# Reshaping a nanobody against a CdiI immunity protein domain

The surface covered by this nanobody consisted of two helical stretches and an adjoining loop near the C-terminus of its target, a CdiI immunity protein domain-containing protein from Cytophagia. Hydrophobic side chains lay there among lysines and other polar residues.

Target sequence: MNNSFDNLRVVFNIFSEEYDLTLDQNLGSLELSIKEGYIDELQLKKEIKQALEDPEFQWLDFAIENRLIVYNKANYNNESIKQYFLSLICEFLKVD

Starting nanobody: QVQLVESGGGLVQAGGSLRLSCTASGYISIILRMAWYRQAPGKERELVAAISISGSTDYADSVKGRFTISRDNTKNTVSLQMDSLKPEDTAVYYCNAVELDLDTIEPLDFWGQGTQVTVSS

Folding the sequences together gives this model.
Amino acid sequence: MNNSFDNLRVVFNIFSEEYDLTLDQNLGSLELSIKEGYIDELQLKKEIKQALEDPEFQWLDFAIENRLIVYNKANYNNESIKQYFLSLICEFLKVD
Amino acid sequence: QVQLVESGGGLVQAGGSLRLSCTASGYISIILRMAWYRQAPGKERELVAAISISGSTDYADSVKGRFTISRDNTKNTVSLQMDSLKPEDTAVYYCNAVELDLDTIEPLDFWGQGTQVTVSS
């Protein structure tokens, strides 16, 4: 079990609000990072499961630490970050 | 296992309204998306409307302004309000739900049995 969440940290950084990129461009970067081995997809899925199953996972702190959220930090909380992340999962899994 | 229970179909005059409802039951995990699809005889199944876990919606061009999708996350219920119905809306309407499988982090699709909507002129 990887308690450092190394792969999930990379994912959060890819979707950082600091980049002036579209959602499709950020999804493309994620796909490429997995393809090129910068993200271990199997381990990433284990990290996602661990975070979603942990009621004490600090979604907001994690998002700030990994620069998903940089601006207007007071507008967010653990639940809003969790819900945003689930929407990104929905887009990445091409749920349509 | 998720089961989808649909209601609200039927026969209606052109210009009328119907409300379809679909509830996911037997399931408590994360539902990423709920949607309505339809299939008319001799045609492919097509997306009518979808609503994501965040509340973001998507509509087929042919129904924009006439149909409204809504979702009650506490009941895992999706509804489709269909106003200004036209004969070309005649189809079997299918409820779809996409669950996030927490063991694999993969989507699992579930489908209802379908409900007939018939719009007469």

All structures and binding outcomes described here came from computation, and none was measured. Residues are numbered sequentially along each chain rather than by an antibody scheme. Each design was built on, and compared with, the best one so far, called the baseline.

## L32F/P107K

In the starting nanobody, L32 in CDR1 rested against target C90, and P107 in CDR3 lay on target L93 and V95. Replacing both left predicted binding about the same, so the baseline was kept. F32 spread over target L86, I89, C90 and V95, while K107 touched V95 and hydrogen-bonded to the backbone of target K94. Binder I53, however, lost contact with target L86.

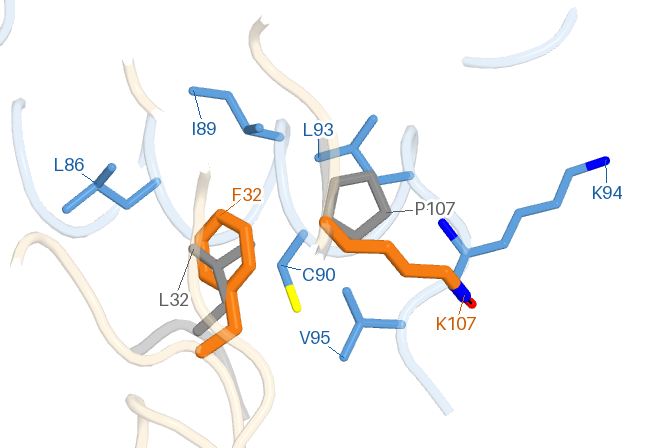
L32F/P107K near target L86, I89, C90 and L93 to V95, with old side chains in gray, new ones in orange and target residues in blue. Each close-up shows one of several predicted models, with close polar atoms joined by dashes; the text goes by what most predictions agree on, which may be fewer bonds.

## L32E

Binder L32, the neighbor of target C90, was next changed to glutamate alone. Predicted binding was far weaker, and the substitution was dropped. No reliable docking arrangement emerged, probably because a carboxylate is costly to bury against a largely nonpolar patch.

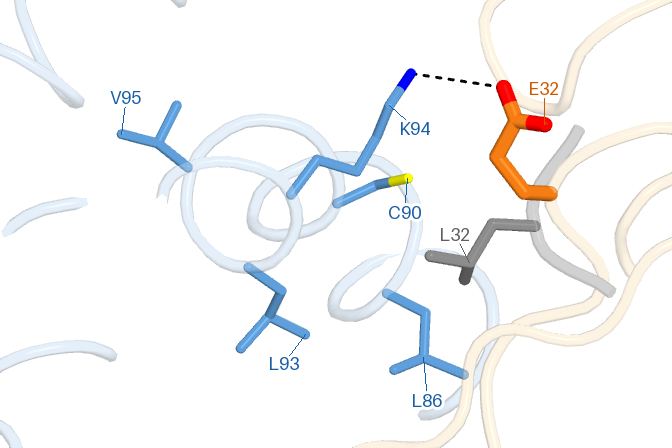
L32E beside target L86, C90, L93, K94 and V95.

## P107K

This design replaced only binder P107, which touched target L93 and V95. The substitution was computed to be favorable and entered the baseline. K107 lay against target C90, L93 and V95 and hydrogen-bonded to the backbone of C90 and L93. Proline has no hydrogen-bond donor and restricts its own backbone, so relieving either limitation may have helped. Comparison with the first design suggested that L32F had canceled this benefit.

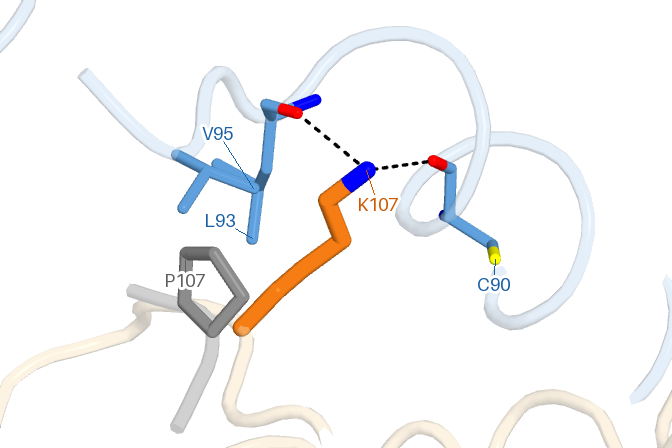
P107K with target C90, L93 and V95.

## S54D

Binder S54 in CDR2 sat against target Q83. With aspartate there, predicted binding was stronger, and D54 was carried forward. It retained the Q83 contact and also reached target S87, forming a hydrogen bond. A short acceptor plausibly suited this polar part of the helix.

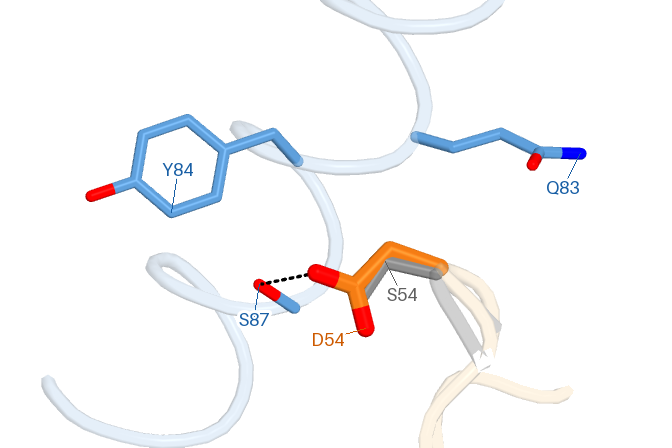
S54D with target Q83, Y84 and S87.

## L32I/L100R

In the baseline, binder L32 contacted target L86 and C90, while L100 in CDR3 only grazed target L52, L86, I89 and L93. Substituting both was computed to be highly unfavorable, and neither change was kept. The complex could not be modeled with confidence. Arginine may have brought charge into hydrophobic surroundings, or isoleucine's branching may have fitted poorly; the two effects could not be separated.

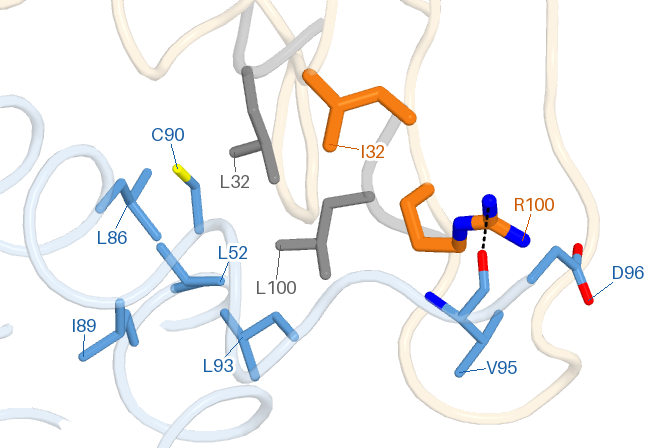
L32I/L100R near target L52, L86, I89, C90 and L93.

## I53S

Binder I53 in CDR2 lay across target Q83, L86 and S87. Shrinking it to serine made little difference to predicted binding, and isoleucine stayed. S53 hydrogen-bonded to the backbone of Q83 and S87, which may have compensated for the lost packing.

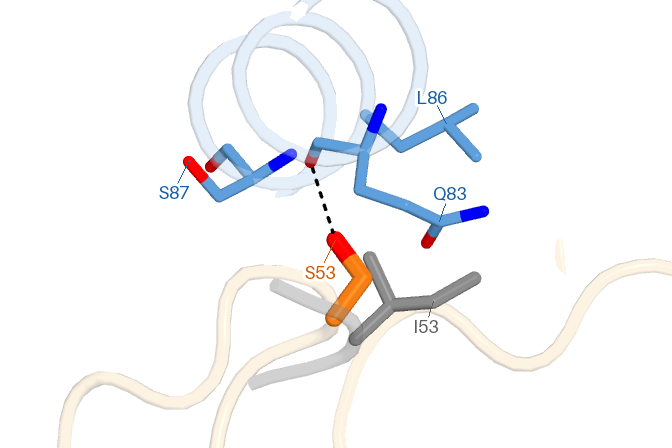
I53S against target Q83, L86 and S87.

## T104D/K107A

In CDR3, T104 brushed target K45, while K107 engaged target C90, L93 and V95. The double substitution gave stronger predicted binding and became the baseline.

D104 still made only marginal contact with K45. A107 rested on target L93 and K94 and formed main-chain hydrogen bonds with the backbone of L93 and V95. Binder E106 gained contact with V95 and binder D109 formed a salt bridge with K94, although the bridge from binder D103 to target K49 disappeared. A small side chain may have let the backbones pair closely, and extra negative charge may have suited the nearby lysines. Neither substitution was tested alone.

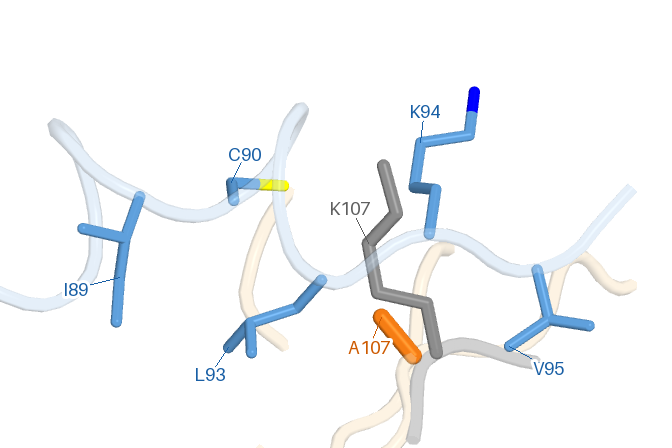
K107A with target I89, C90, L93, K94 and V95.

## L32F/L108F

Phenylalanines replaced binder L32, on target L86 and C90, and L108 in CDR3, on target V95. Predicted binding weakened, so both leucines remained. F32 additionally reached target L93 and F108 still touched V95, but binder R33 lost target C90 and binder E106 lost its salt bridge to target K45. The added bulk may have displaced neighboring contacts, in keeping with the earlier evidence against F32.

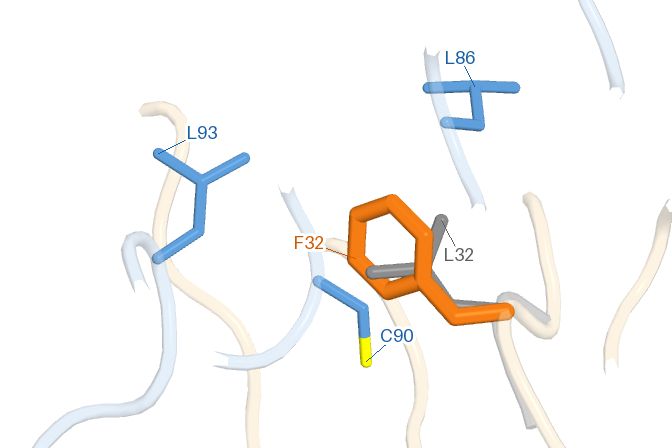
L32F with target L86, C90 and L93.

## I53W/L102E

Binder I53 covered target Q83, L86 and S87, while L102 in CDR3 touched target L52 and made a backbone hydrogen bond to target K49. Changing both produced much weaker predicted binding, and the design was discarded. W53 no longer reached S87, and binder D54 lost its packing there too. E102 only skimmed K49, giving up both of the leucine's interactions. Either disruption could have accounted for the decline.

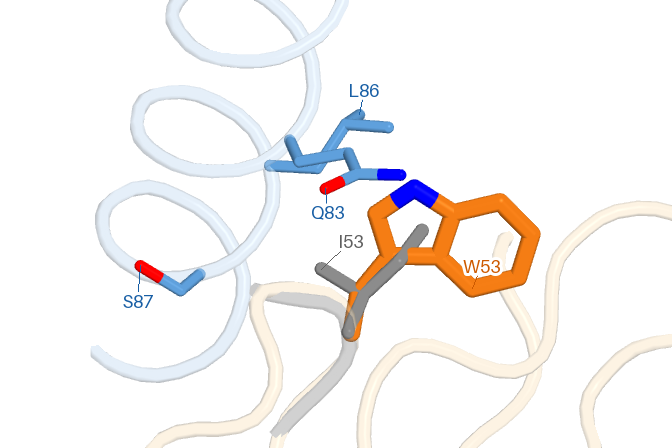
I53W beside target Q83, L86 and S87.

## I53R/D109N

Here binder I53, on target Q83, L86 and S87, was changed together with D109, the CDR3 partner of target K94. The pair was computed to be strongly unfavorable and was set aside. R53 hydrogen-bonded to Q83 but left S87. Neutral N109 touched target V95 instead of forming the salt bridge, and binder A107 lost its backbone bond to target L93. Both the longer side chain and the missing charge were plausible causes.

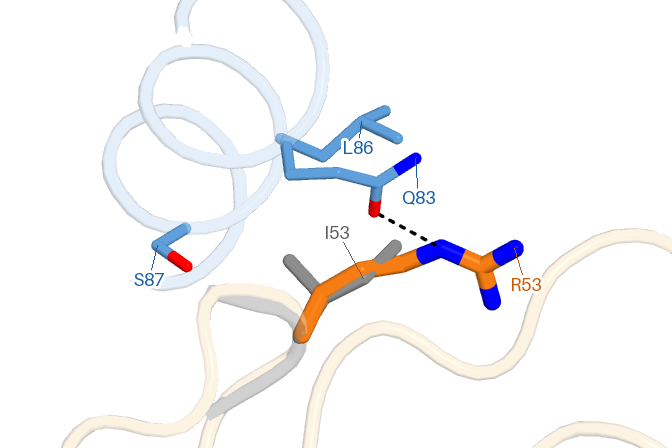
I53R beside target Q83, L86 and S87.

## V98D/I105L

Within CDR3, V98 contacted target C90 and K94, and I105 nestled against target K45, I48 and K49. Predicted binding fell sharply when both were replaced, leaving the baseline unchanged. D98 found no stable partner, L105 lost K49, and the backbone bond from binder L102 to K49 vanished. Placing a charge near C90 was probably costly, though the altered shape at position 105 could also have contributed.

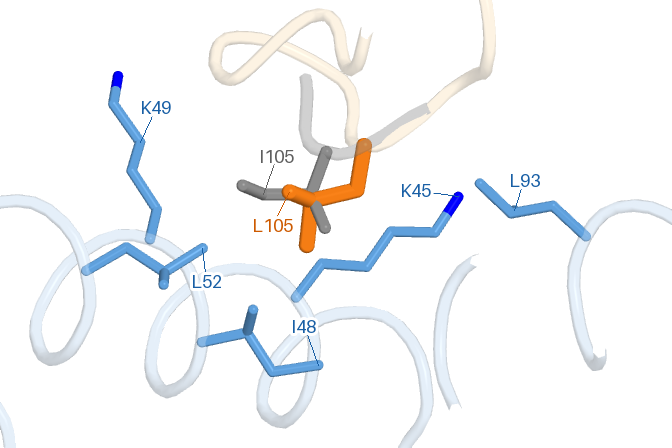
I105L with target K45, I48, K49, L52 and L93.

## I53Q

Glutamine alone replaced binder I53 over target Q83, L86 and S87. The result was far weaker predicted binding, and isoleucine was retained. Like tryptophan and arginine, Q53 kept Q83 and L86 but missed S87. Farther away, binder V98 left target C90, and binder A107 lost its backbone bond to target L93. Since serine had been tolerated, length seemed a likelier problem than polarity: a longer side chain may have shifted the whole nanobody.

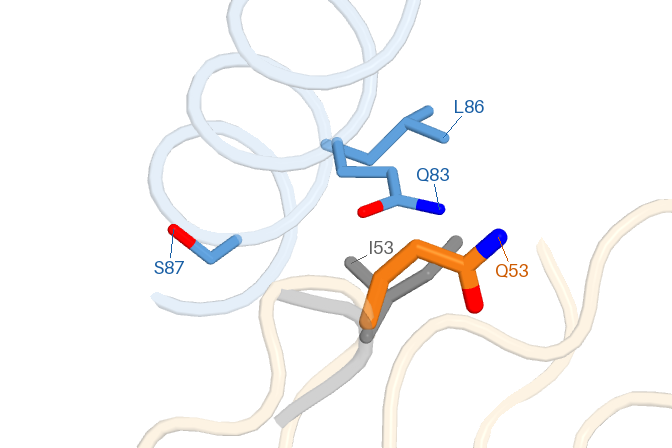
I53Q beside target Q83, L86 and S87.

## D54I/I105V

Binder D54 touched target Q83, Y84 and S87, hydrogen-bonding to the last, and I105 contacted target K45, I48 and K49. This combination was computed to be unfavorable and was not adopted. Both new residues kept the same neighbors, but I54 could not supply the side-chain hydrogen bond, and binder E106 lost its salt bridge with K45. Those polar losses offered a likely explanation, although the smaller valine might also have packed less well.

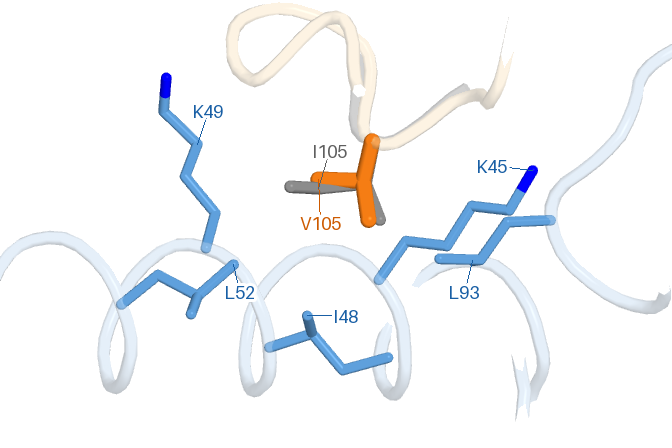
I105V with target K45, I48, K49, L52 and L93.

## I53Y/A107R

This design enlarged binder I53, on target Q83, L86 and S87, and A107, whose backbone paired with target L93 and V95. Predicted binding was much weaker, and neither substitution survived. Y53 missed S87, as the other long replacements had. R107 hydrogen-bonded to the backbone of target C90, but the main-chain pairing was gone, as was the bridge from binder E106 to target K45. Crowding at either position may have been responsible.

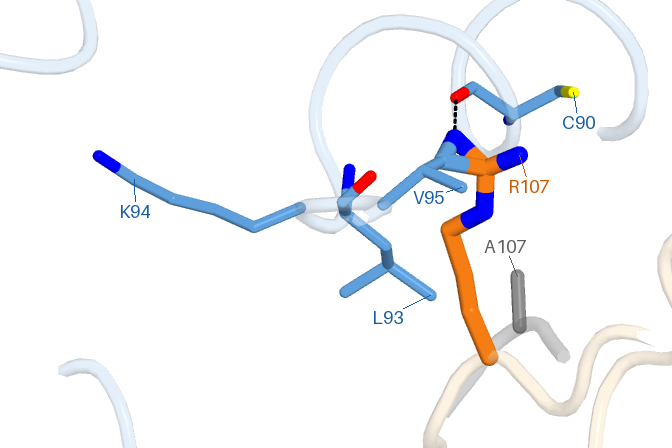
A107R with target C90, L93, K94 and V95.

## A107S

Binder A107, resting on target L93 and K94 and backbone-bonded to L93 and V95, became serine. The change was computed to be roughly neutral, so alanine stayed. S107 kept only the packing against L93, and the bridge from binder D109 to K94 was lost. The contacts did not explain why this cost so little, but they cautioned against treating those bonds as indispensable.

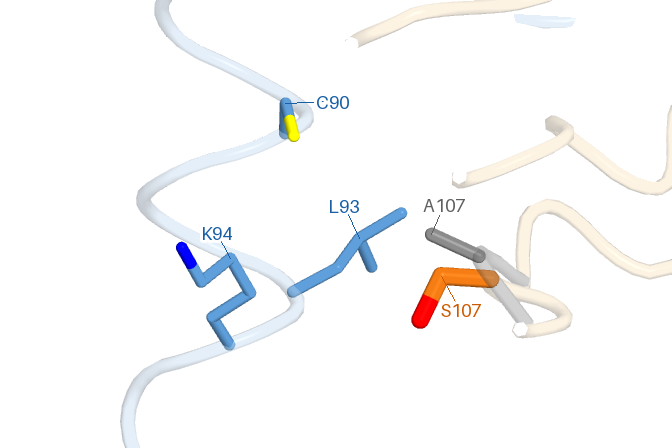
A107S with target C90, L93 and K94.

## E99L/L108T

In CDR3, E99 had no persistent target contact, whereas L108 leaned on target V95. Predicted binding grew stronger with both replaced, and this design became the baseline. L99 likewise had no steady partner, and T108 scarcely reached V95. Direct contacts therefore did not account for the gain; an effect on the loop's own conformation was possible.

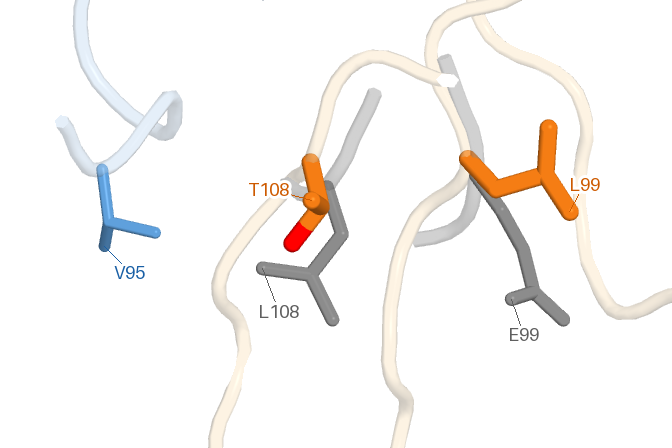
E99L/L108T near target V95.

## R33Y/A107L

Binder R33 in CDR1 lay against target C90, and A107 was still paired with the backbone of target L93 and V95. Substituting both gave weaker predicted binding, so the baseline stood. Y33 made only glancing contact with C90 and target K94. L107 touched L93 and K94 without the backbone bonds, and binder V98 lost C90 and K94. The new side chains may have loosened the fit around the target's loop, but neither could be singled out.

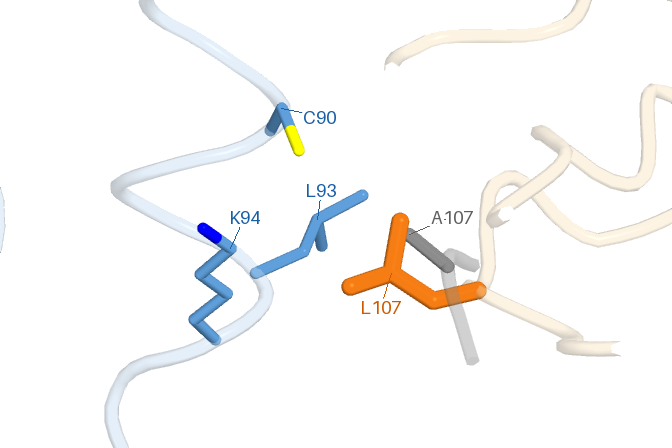
A107L with target C90, L93 and K94.

## The final design: S54D/E99L/T104D/P107A/L108T

The best design was the baseline established by E99L/L108T. Its interface was modeled with confidence, and its predicted binding was far stronger than that of the starting nanobody.

Final nanobody: QVQLVESGGGLVQAGGSLRLSCTASGYISIILRMAWYRQAPGKERELVAAISIDGSTDYADSVKGRFTISRDNTKNTVSLQMDSLKPEDTAVYYCNAVLLDLDDIEATDFWGQGTQVTVSS

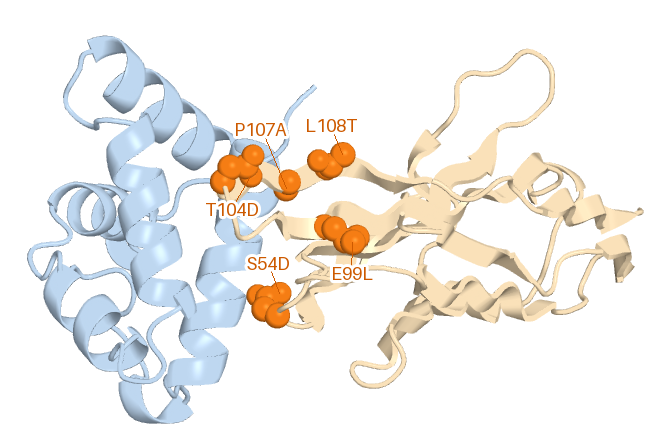
The final complex, with the target in pale blue, the binder in pale orange and side chains differing from the start as orange spheres.

## What the predictions favored on this target

Along the target helix carrying Q83 to C90, the predictions favored leucine at binder position 32, against L86 and C90, and a compact residue at 53, either isoleucine or serine. Aspartate at binder position 54 added a hydrogen bond to target S87. Binder R33 and V98 completed the packing around C90.

On the other helix, the preferred arrangement set binder I105 against target K45, I48 and K49, with backbone bonds from binder L102 and D103 to K49. Acidic binder residues E106 and D109 met target K45 and K94. Beside target L93 to V95, a small residue served best at binder position 107, with alanine allowing backbone pairing and serine performing about as well. Binder D104, L99 and T108 arrived in favorable pairs, so their individual value remained unknown.

The clearest things to avoid were glutamate or phenylalanine at binder position 32 and a long side chain at 53. Designs with charges at binder positions 98, 100 or 102, or with arginine or leucine replacing A107, also had weaker predicted binding, though each carried another substitution. Overall, the predictions favored modest side chains over the hydrophobic patches, with acidic groups placed where a lysine or hydroxyl could meet them.